Mutating a nanobody against ribosomal protein bL21

The target is large ribosomal subunit protein bL21 from the PVC group, possibly a single domain of it: METYAIVTAGGRQFRVTTGMVLDVDRLAEKPGKKVTLGPVLAGRGKGGFEVGRPELKGAKVMAEVVGPVRGKKVISYKFKRRKGYHRKIGHRQDLTRLKITEIKLNGA

The starting nanobody, numbered sequentially along its chain, is: QVQLQESGGGLVQPGGSLRLSCAASGDISSILSIGWYRQSPGKQRELVATIFKIGVIEHVYSVKGRFTISRENAKNAWYLQMNSLKPEDTGVYYCHALLNSYGNSWGQGTQVTVSS

Here is the predicted structure of the unmutated complex.
Amino acid sequence: METYAIVTAGGRQFRVTTGMVLDVDRLAEKPGKKVTLGPVLAGRGKGGFEVGRPELKGAKVMAEVVGPVRGKKVISYKFKRRKGYHRKIGHRQDLTRLKITEIKLNGA
Amino acid sequence: QVQLQESGGGLVQPGGSLRLSCAASGDISSILSIGWYRQSPGKQRELVATIFKIGVIEHVYSVKGRFTISRENAKNAWYLQMNSLKPEDTGVYYCHALLNSYGNSWGQGTQVTVSS
């Protein structure tokens, strides 16, 4: 059974394992910086599955910043109804790519 | 604020089945996970199964293969299908919501009695 954790980052939940790459909402940290994700909601380790109330105390998920990335383009189309007034608004989410380096669960 | 209401408990013979329902109202978007917990007489409340917003599902070993947690997004409802019930499954079953910034919410509980 593989070790994993469920963490929140930037208001989103992620199921993460060590070595996994994920893209989260923009962080200020520069490439190469180490960050801790959280809160950790739950995890599966050697002692089984544990769920936080509301967070799993003592648990840590550590990652290294790979660098900035831009997410998939999200297009909001406004003002199409008016002849001769056409505006296409493109929006990309600014994201930070992380590599999960360690998952510590308070199972000892 | 989230309010939870369980239903579907009752008396059943060993080997029987029940389906519990948990209906949620209020700030549904704040729910990070729904879990089913049970409390047997003289024991502490224990996790049975949980489902996270992102679809991760876990069941404790003692019910794995017999119980199945699921959700129906259109109704803001979660279910626990309980098959092959044993007397050891007797207890009060509670629905629990793990919430982002507001902590926890618990239902009132529904009694499940498995007796020959």

All structures and binding outcomes here come from computer predictions, and none is measured.

Problem: In the binder, CDR1's Leu32 touches the target's Leu41 and Gln13. In CDR2, Phe52 covers the target's Ile6, Ala42, Phe49 and Val51, while Glu58 meets its Tyr4, Arg44 and Phe49. Do L32S, F52D and E58F make a better binder?

Solution: No, a far worse one is predicted, with no reliable placement on the target. Putting a charge on a hydrophobic patch and removing a salt bridge could both contribute.

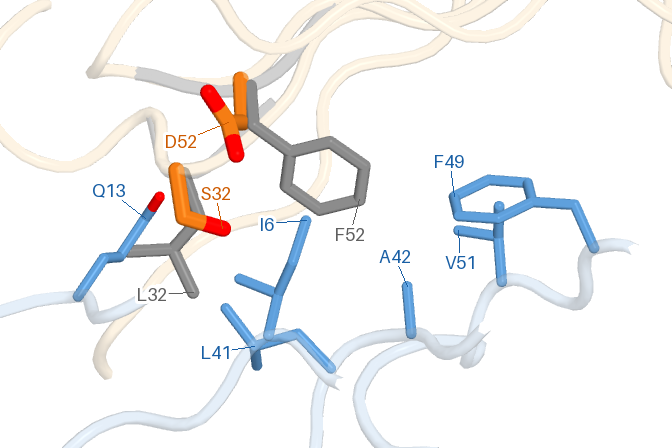
F52D and L32S, overlaid on the earlier pose near the target's Ile6, Leu41 and Phe49, with old side chains gray, new ones orange and target residues blue. Dashes in these pictures mark polar contacts in a single prediction; the text follows the consensus of the predictions, so the two can differ.

Problem: Ile54 in CDR2 rests against the target's Gln13, Phe14 and Arg15, Leu32 against its Leu41, and CDR3's Gly103 grazes its Pro54. Are L32N, I54F and G103S likely to harm binding?

Solution: Yes, likely very harmful. No dependable complex emerges. Asparagine may suit the hydrophobic contact poorly, or phenylalanine may crowd its site, but the effects cannot be separated.

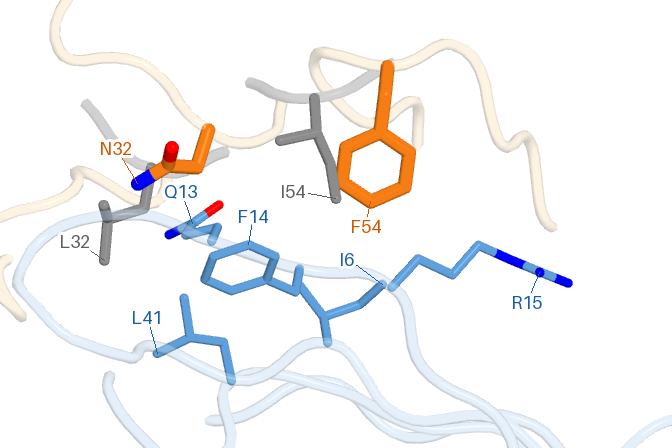
I54F and L32N near the target's Gln13, Phe14, Arg15 and Leu41.

Problem: Leu98 in CDR3 lies against the target's Leu41 and Pro54. What's the verdict on L98K?

Solution: Favourable: predicted binding improves, and this becomes the parent sequence. Lys98 keeps both contacts and hydrogen-bonds to the target's backbone at Gly52 and Pro54. Its carbon chain probably stands in for leucine while its amine reaches carbonyl oxygens. Elsewhere, the binder's Leu47 meets the target's Phe49 and Val51, Ile54 gains a backbone hydrogen bond with Gln13, and Asn104 stops packing against the target's Arg53.

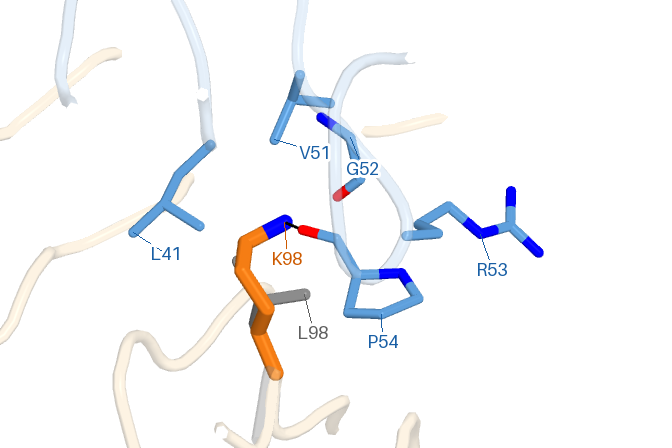
L98K beside the target's Leu41, Gly52 and Pro54.

Problem: Lys53 in CDR2 and Ile54 make backbone hydrogen bonds with the target's Gln13, and CDR3's Asn104 bonds to the backbone of its Arg53. After K53R, I54M and N104S, how well does this binder bind?

Solution: Probably far less well than before. The binder's Arg53 only brushes Gln13, Met54 loses the target's Phe14, and Ser104 has no lasting contact. A looser hold around Gln13 and Phe14 may be responsible.

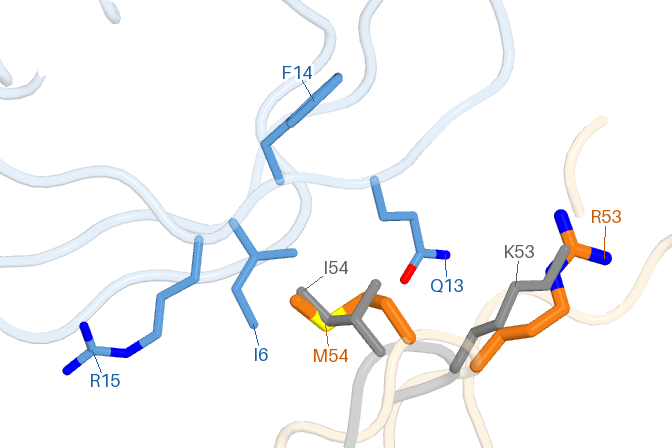
I54M and K53R by the target's Gln13, Phe14 and Arg15.

Problem: Phe52 now sits among the target's Ile6, Gln13, Leu41, Ala42 and Phe49. Does F52M make a better binder?

Solution: No, the prediction is far worse, and the binding position becomes uncertain. Methionine is also hydrophobic, so this patch seems to need the broad, rigid ring.

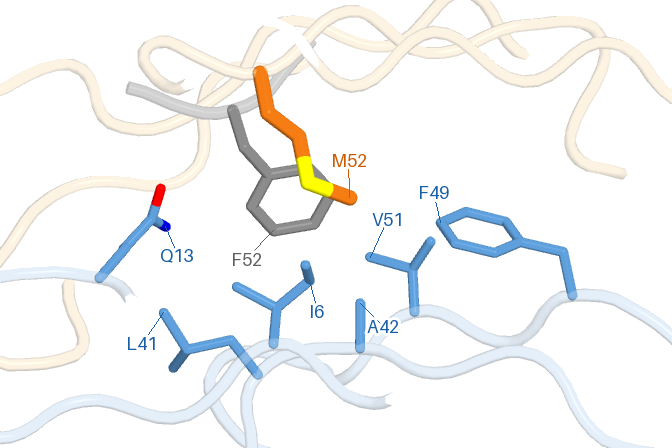
F52M among the target's Ile6, Leu41, Ala42 and Phe49.

Problem: Glu58 hydrogen-bonds to the target's Tyr4 and forms a salt bridge with its Arg44, while Lys53 bonds to its Gln13 and Gly103 skims its Pro54. Are K53S, E58D and G103R likely to be harmful?

Solution: Yes, severely, by prediction. The binder finds no convincing placement. Aspartate may be too short for Glu58's partners, though the other mutations could contribute.

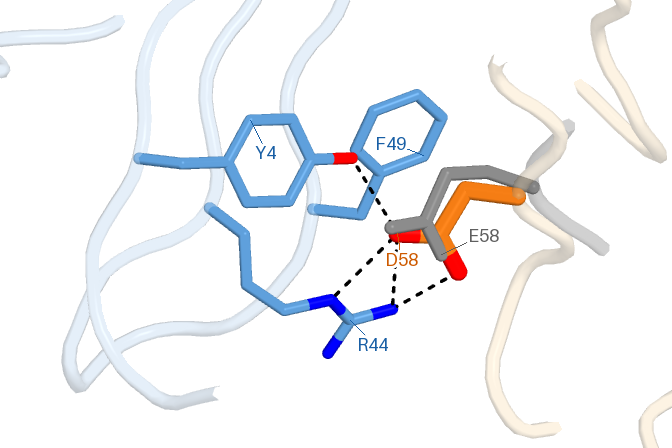
E58D near the target's Tyr4, Arg44 and Phe49.

Problem: Ile54 lies along the target's strand from Gln13 to Arg15. What's the verdict on I54Y alone?

Solution: Unfavourable, with much weaker predicted binding and no trustworthy pose. A large ring probably cannot fit where the backbone comes close enough to hydrogen-bond, consistent with the earlier variant carrying I54F.

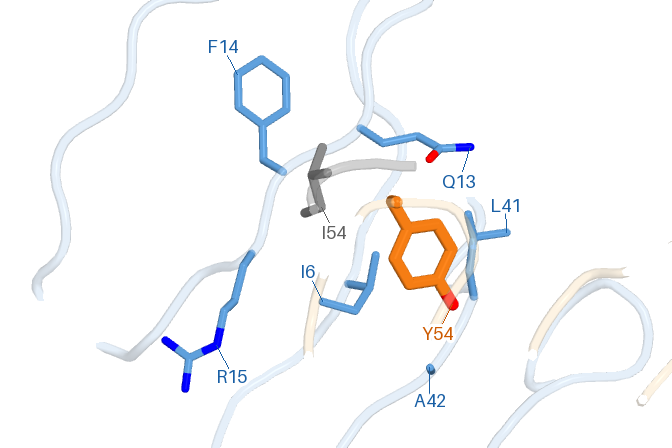
I54Y by the target's Gln13, Phe14 and Arg15.

Problem: Glu58 engages the target's Tyr4 and Arg44, Gly103 is just within reach of its Pro54, and Asn104 bonds to its Arg53 backbone. After E58D, G103L and N104G, how well does this binder bind?

Solution: Probably much less well, with no settled arrangement to inspect. The shortened acid is again a suspect, though not isolated here.

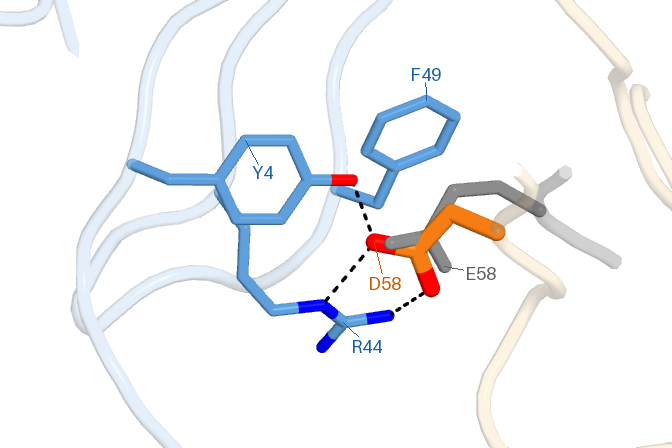
E58D with the target's Tyr4, Arg44 and Phe49.

Problem: Thr50 in CDR2 shares the target's Phe49 with Phe52, and Gly103 borders its Pro54. Do T50Y, F52L and G103K make a better binder?

Solution: No, a far worse one is expected, and no credible complex forms. Given F52M, losing the ring could be enough, and Tyr50 may add crowding.

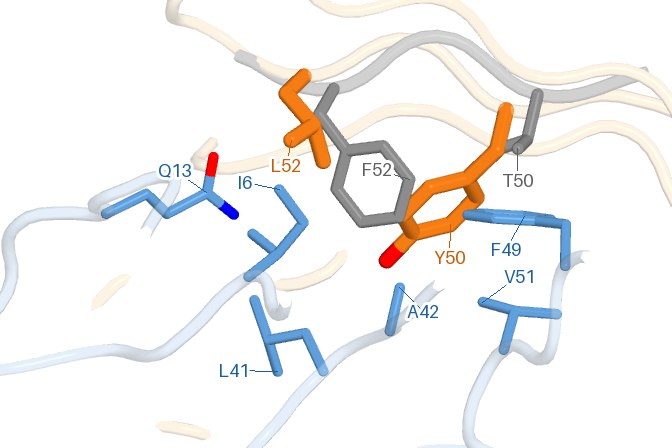
F52L and T50Y near the target's Ile6, Phe49 and Val51.

Problem: His96 in CDR3 lightly touches the target's Arg53. Is H96Q likely to harm binding?

Solution: Yes, likely harmful. Gln96 makes no steady contact, the binder's framework residues Tyr37 and Trp106 lose Arg53, and Lys98 loses the target's Leu41. Histidine may help position its neighbours.

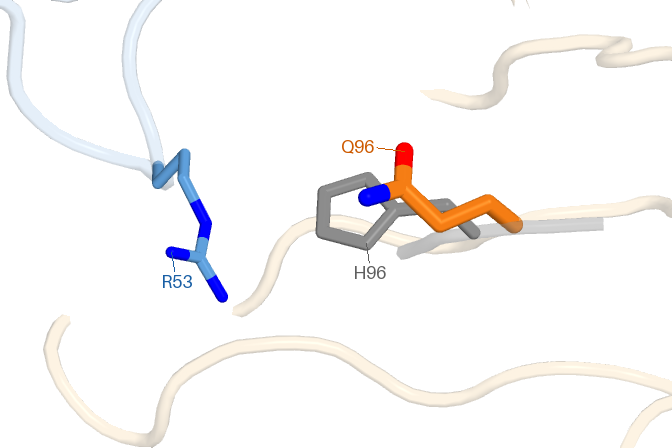
H96Q near the target's Arg53.

Problem: Leu32 leans on the target's Leu41 and makes a backbone hydrogen bond with its Gln13. What's the verdict on L32E?

Solution: Strongly unfavourable for predicted binding, leaving the pose in doubt. Serine, asparagine and glutamate here all occur in much poorer variants, suggesting a need for a hydrophobic side chain.

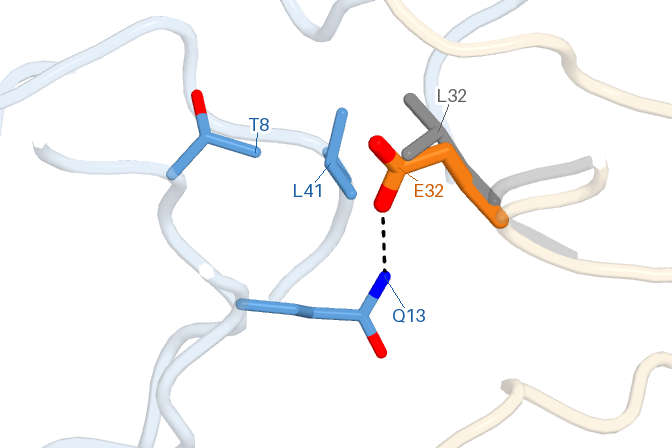
L32E near the target's Thr8, Gln13 and Leu41.

Problem: Asn104 hydrogen-bonds to the backbone of the target's Arg53. After N104S alone, how well does this binder bind?

Solution: Probably about as well as before, and the parent sequence stays. Ser104 merely brushes Arg53, so the bond appears dispensable. This points to K53R or I54M for the earlier loss involving N104S.

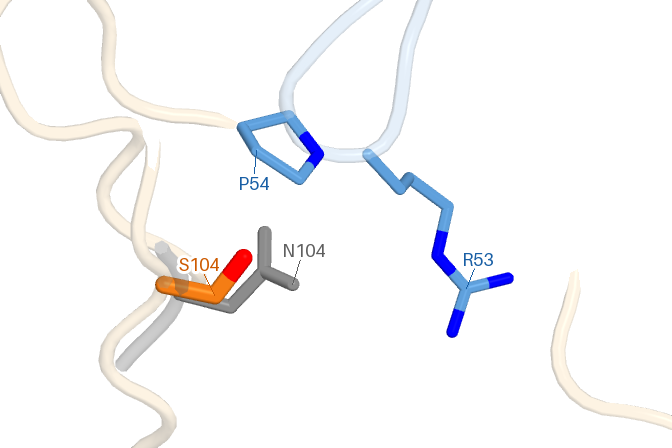
N104S beside the target's Arg53 and Pro54.

Problem: Gly103 has only a glancing contact with the target's Pro54. Does G103M make a better binder?

Solution: Yes, it is predicted to, and it joins L98K in the parent sequence. Met103 touches Pro54 just as lightly, so the contacts do not explain the gain.

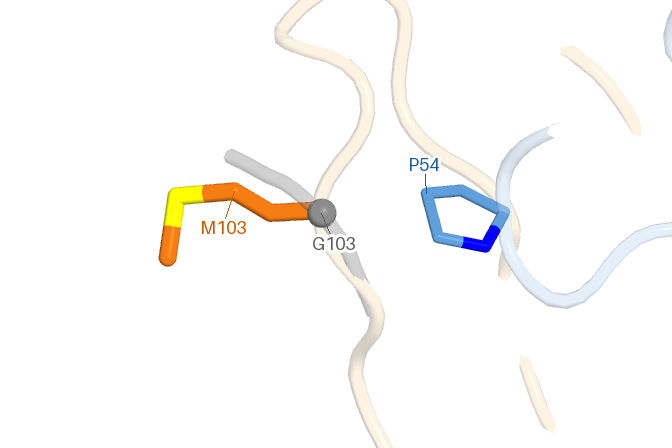
G103M next to the target's Pro54.

Problem: Val56 in CDR2 contacts the target's Tyr4, Ile6 and Arg15. CDR3's Tyr102 hydrogen-bonds to its Thr8 and covers its Pro39 and Leu41, while Asn104 skims its Arg53 and Pro54. Are V56L, Y102S and N104Y likely to be harmful?

Solution: Yes, likely harmful. Leu56 loses Arg15, Ser102 trades the old contacts for a hydrogen bond to the target's Glu55, and Tyr104 rests on Pro54. The binder's His96 and Lys98 gain some packing, but Lys98 loses its bond to Pro54 and Ile54 leaves the target's Phe14. Lost hydrophobic coverage may outweigh the gains.

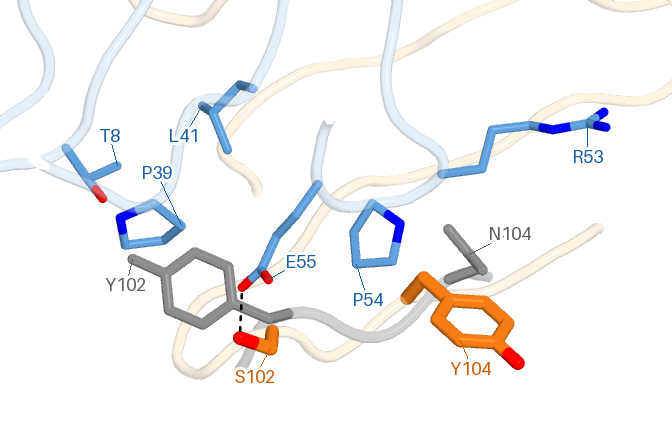
Y102S and N104Y near the target's Thr8, Pro39, Leu41, Pro54 and Glu55.

Problem: Glu58 reaches the target's Tyr4, Arg44 and Phe49. What's the verdict on E58D by itself?

Solution: Unfavourable, with far weaker computed binding and no reliable pose. The charge is unchanged, so glutamate's extra reach probably matters. This could account for both earlier variants containing E58D.

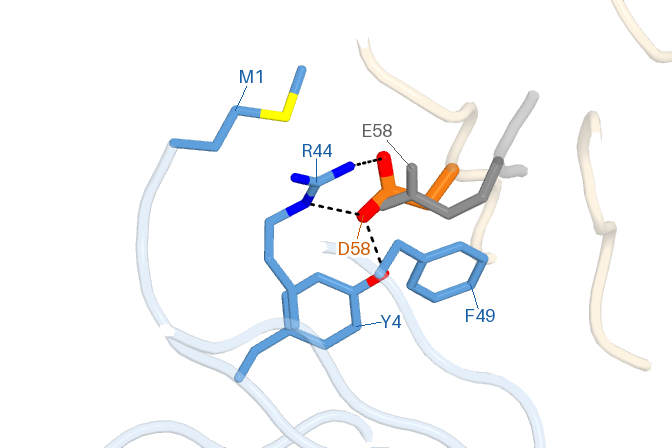
E58D near the target's Met1, Tyr4, Arg44 and Phe49.

Problem: Ile57 in CDR2 has no steady contact, Tyr102 meets the target's Thr8, Pro39 and Leu41, and Asn104 grazes its Arg53 and Pro54. After I57T, Y102M and N104Q, how well does this binder bind?

Solution: Probably better than before, and all three enter the parent sequence. Met102 gives up the Thr8 bond but keeps Pro39 and Leu41 and adds the target's Glu55. Gln104 hydrogen-bonds to the Arg53 backbone, while Thr57 stays clear. Retained hydrophobic coverage and a longer amide may help, but no mutation can be credited alone.

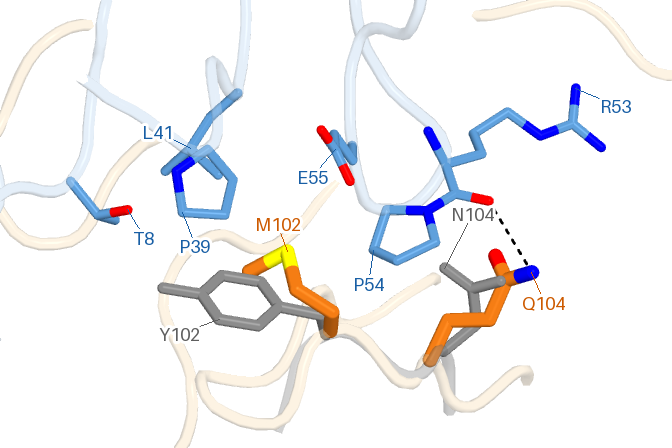
Y102M and N104Q by the target's Pro39, Leu41, Arg53 and Glu55.

Problem: Lys53 makes a backbone hydrogen bond with the target's Gln13, while CDR3's Asn100 and Ser101 have no lasting contacts. Do K53E, N100R and S101G make a better binder?

Solution: No, predicted binding is about the same, and none is kept. Glu53 touches and bonds to Gln13, Arg100 bonds to the target's Gly11 backbone, and Gly101 stays clear. Met102 gains the target's Pro54, but Ile54 loses its bond to Gln13, so the changes may cancel.

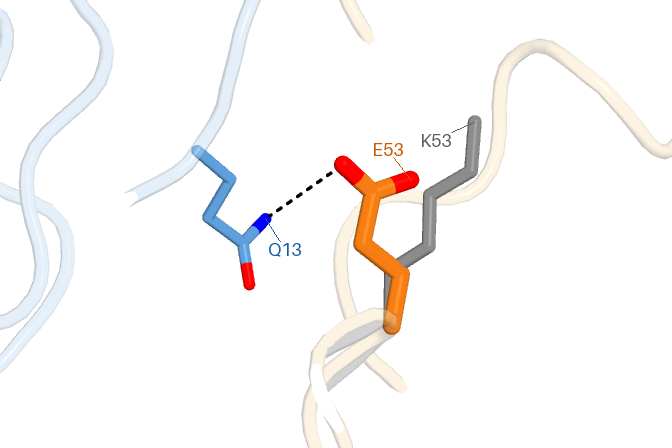
K53E beside the target's Gln13.

Problem: Gln104 hydrogen-bonds to the target's Arg53 backbone. Is Q104Y likely to harm binding?

Solution: Yes, likely harmful. Tyr104 only grazes the target's Pro54, Trp106 loses Arg53, and Phe52 loses the target's Gln13. Since serine was tolerated here earlier, the ring's bulk may matter more than the missing bond.

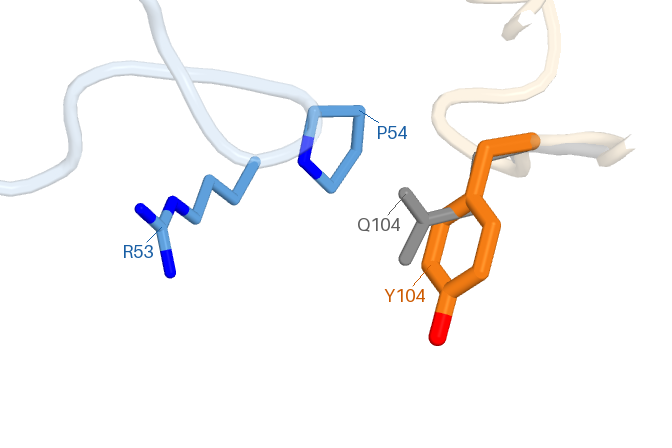
Q104Y near the target's Arg53 and Pro54.

Problem: Asn100 makes no steady contact with the target. What's the verdict on N100R alone?

Solution: Neutral. Predicted binding is essentially unchanged, and the parent sequence stays. Met102 gains the target's Pro54, but Arg100 finds no lasting partner, suggesting it lies outside the core interface.

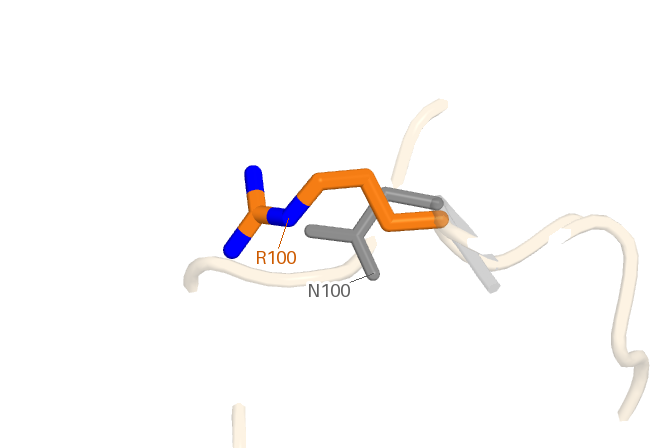
N100R, with no target residue close enough to be drawn.

The best design carries I57T, L98K, Y102M, G103M and N104Q, and has a confidently modelled interface and far better predicted binding than the start: QVQLQESGGGLVQPGGSLRLSCAASGDISSILSIGWYRQSPGKQRELVATIFKIGVTEHVYSVKGRFTISRENAKNAWYLQMNSLKPEDTGVYYCHAKLNSMMQSWGQGTQVTVSS

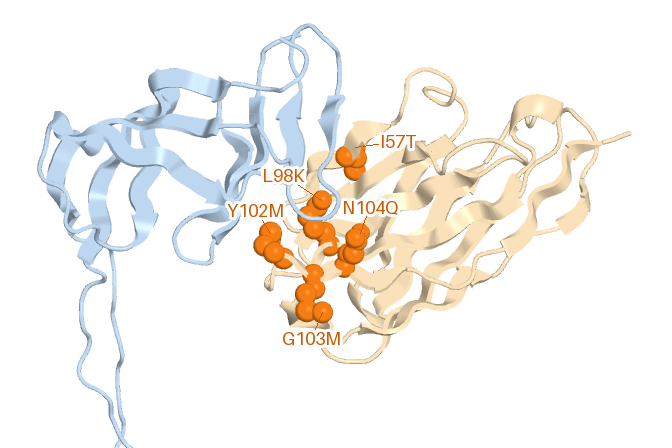
The final complex, with the target pale blue, the binder pale orange and side chains that differ from the start as orange spheres.

The predictions favour a binder that covers the target's hydrophobic strands with closely fitting side chains: aromatic Phe52 over Ile6, Leu41, Ala42 and Phe49, hydrophobic Leu32 against Leu41, and branched Ile54 along Gln13 to Arg15. Binder position 58 calls for glutamate, long enough to reach the target's Tyr4 and Arg44.

At the target's Gly52 to Glu55 loop, they favour Lys98 for packing and backbone hydrogen bonds, with His96, Tyr37 and Trp106 around the target's Arg53. Methionine suits binder positions 102 and 103, and a polar, non-aromatic residue suits 104. They disfavour polar replacements at 32, losing the ring at 52 or the histidine at 96, shortening the acid at 58, and bulky rings at 54 or 104.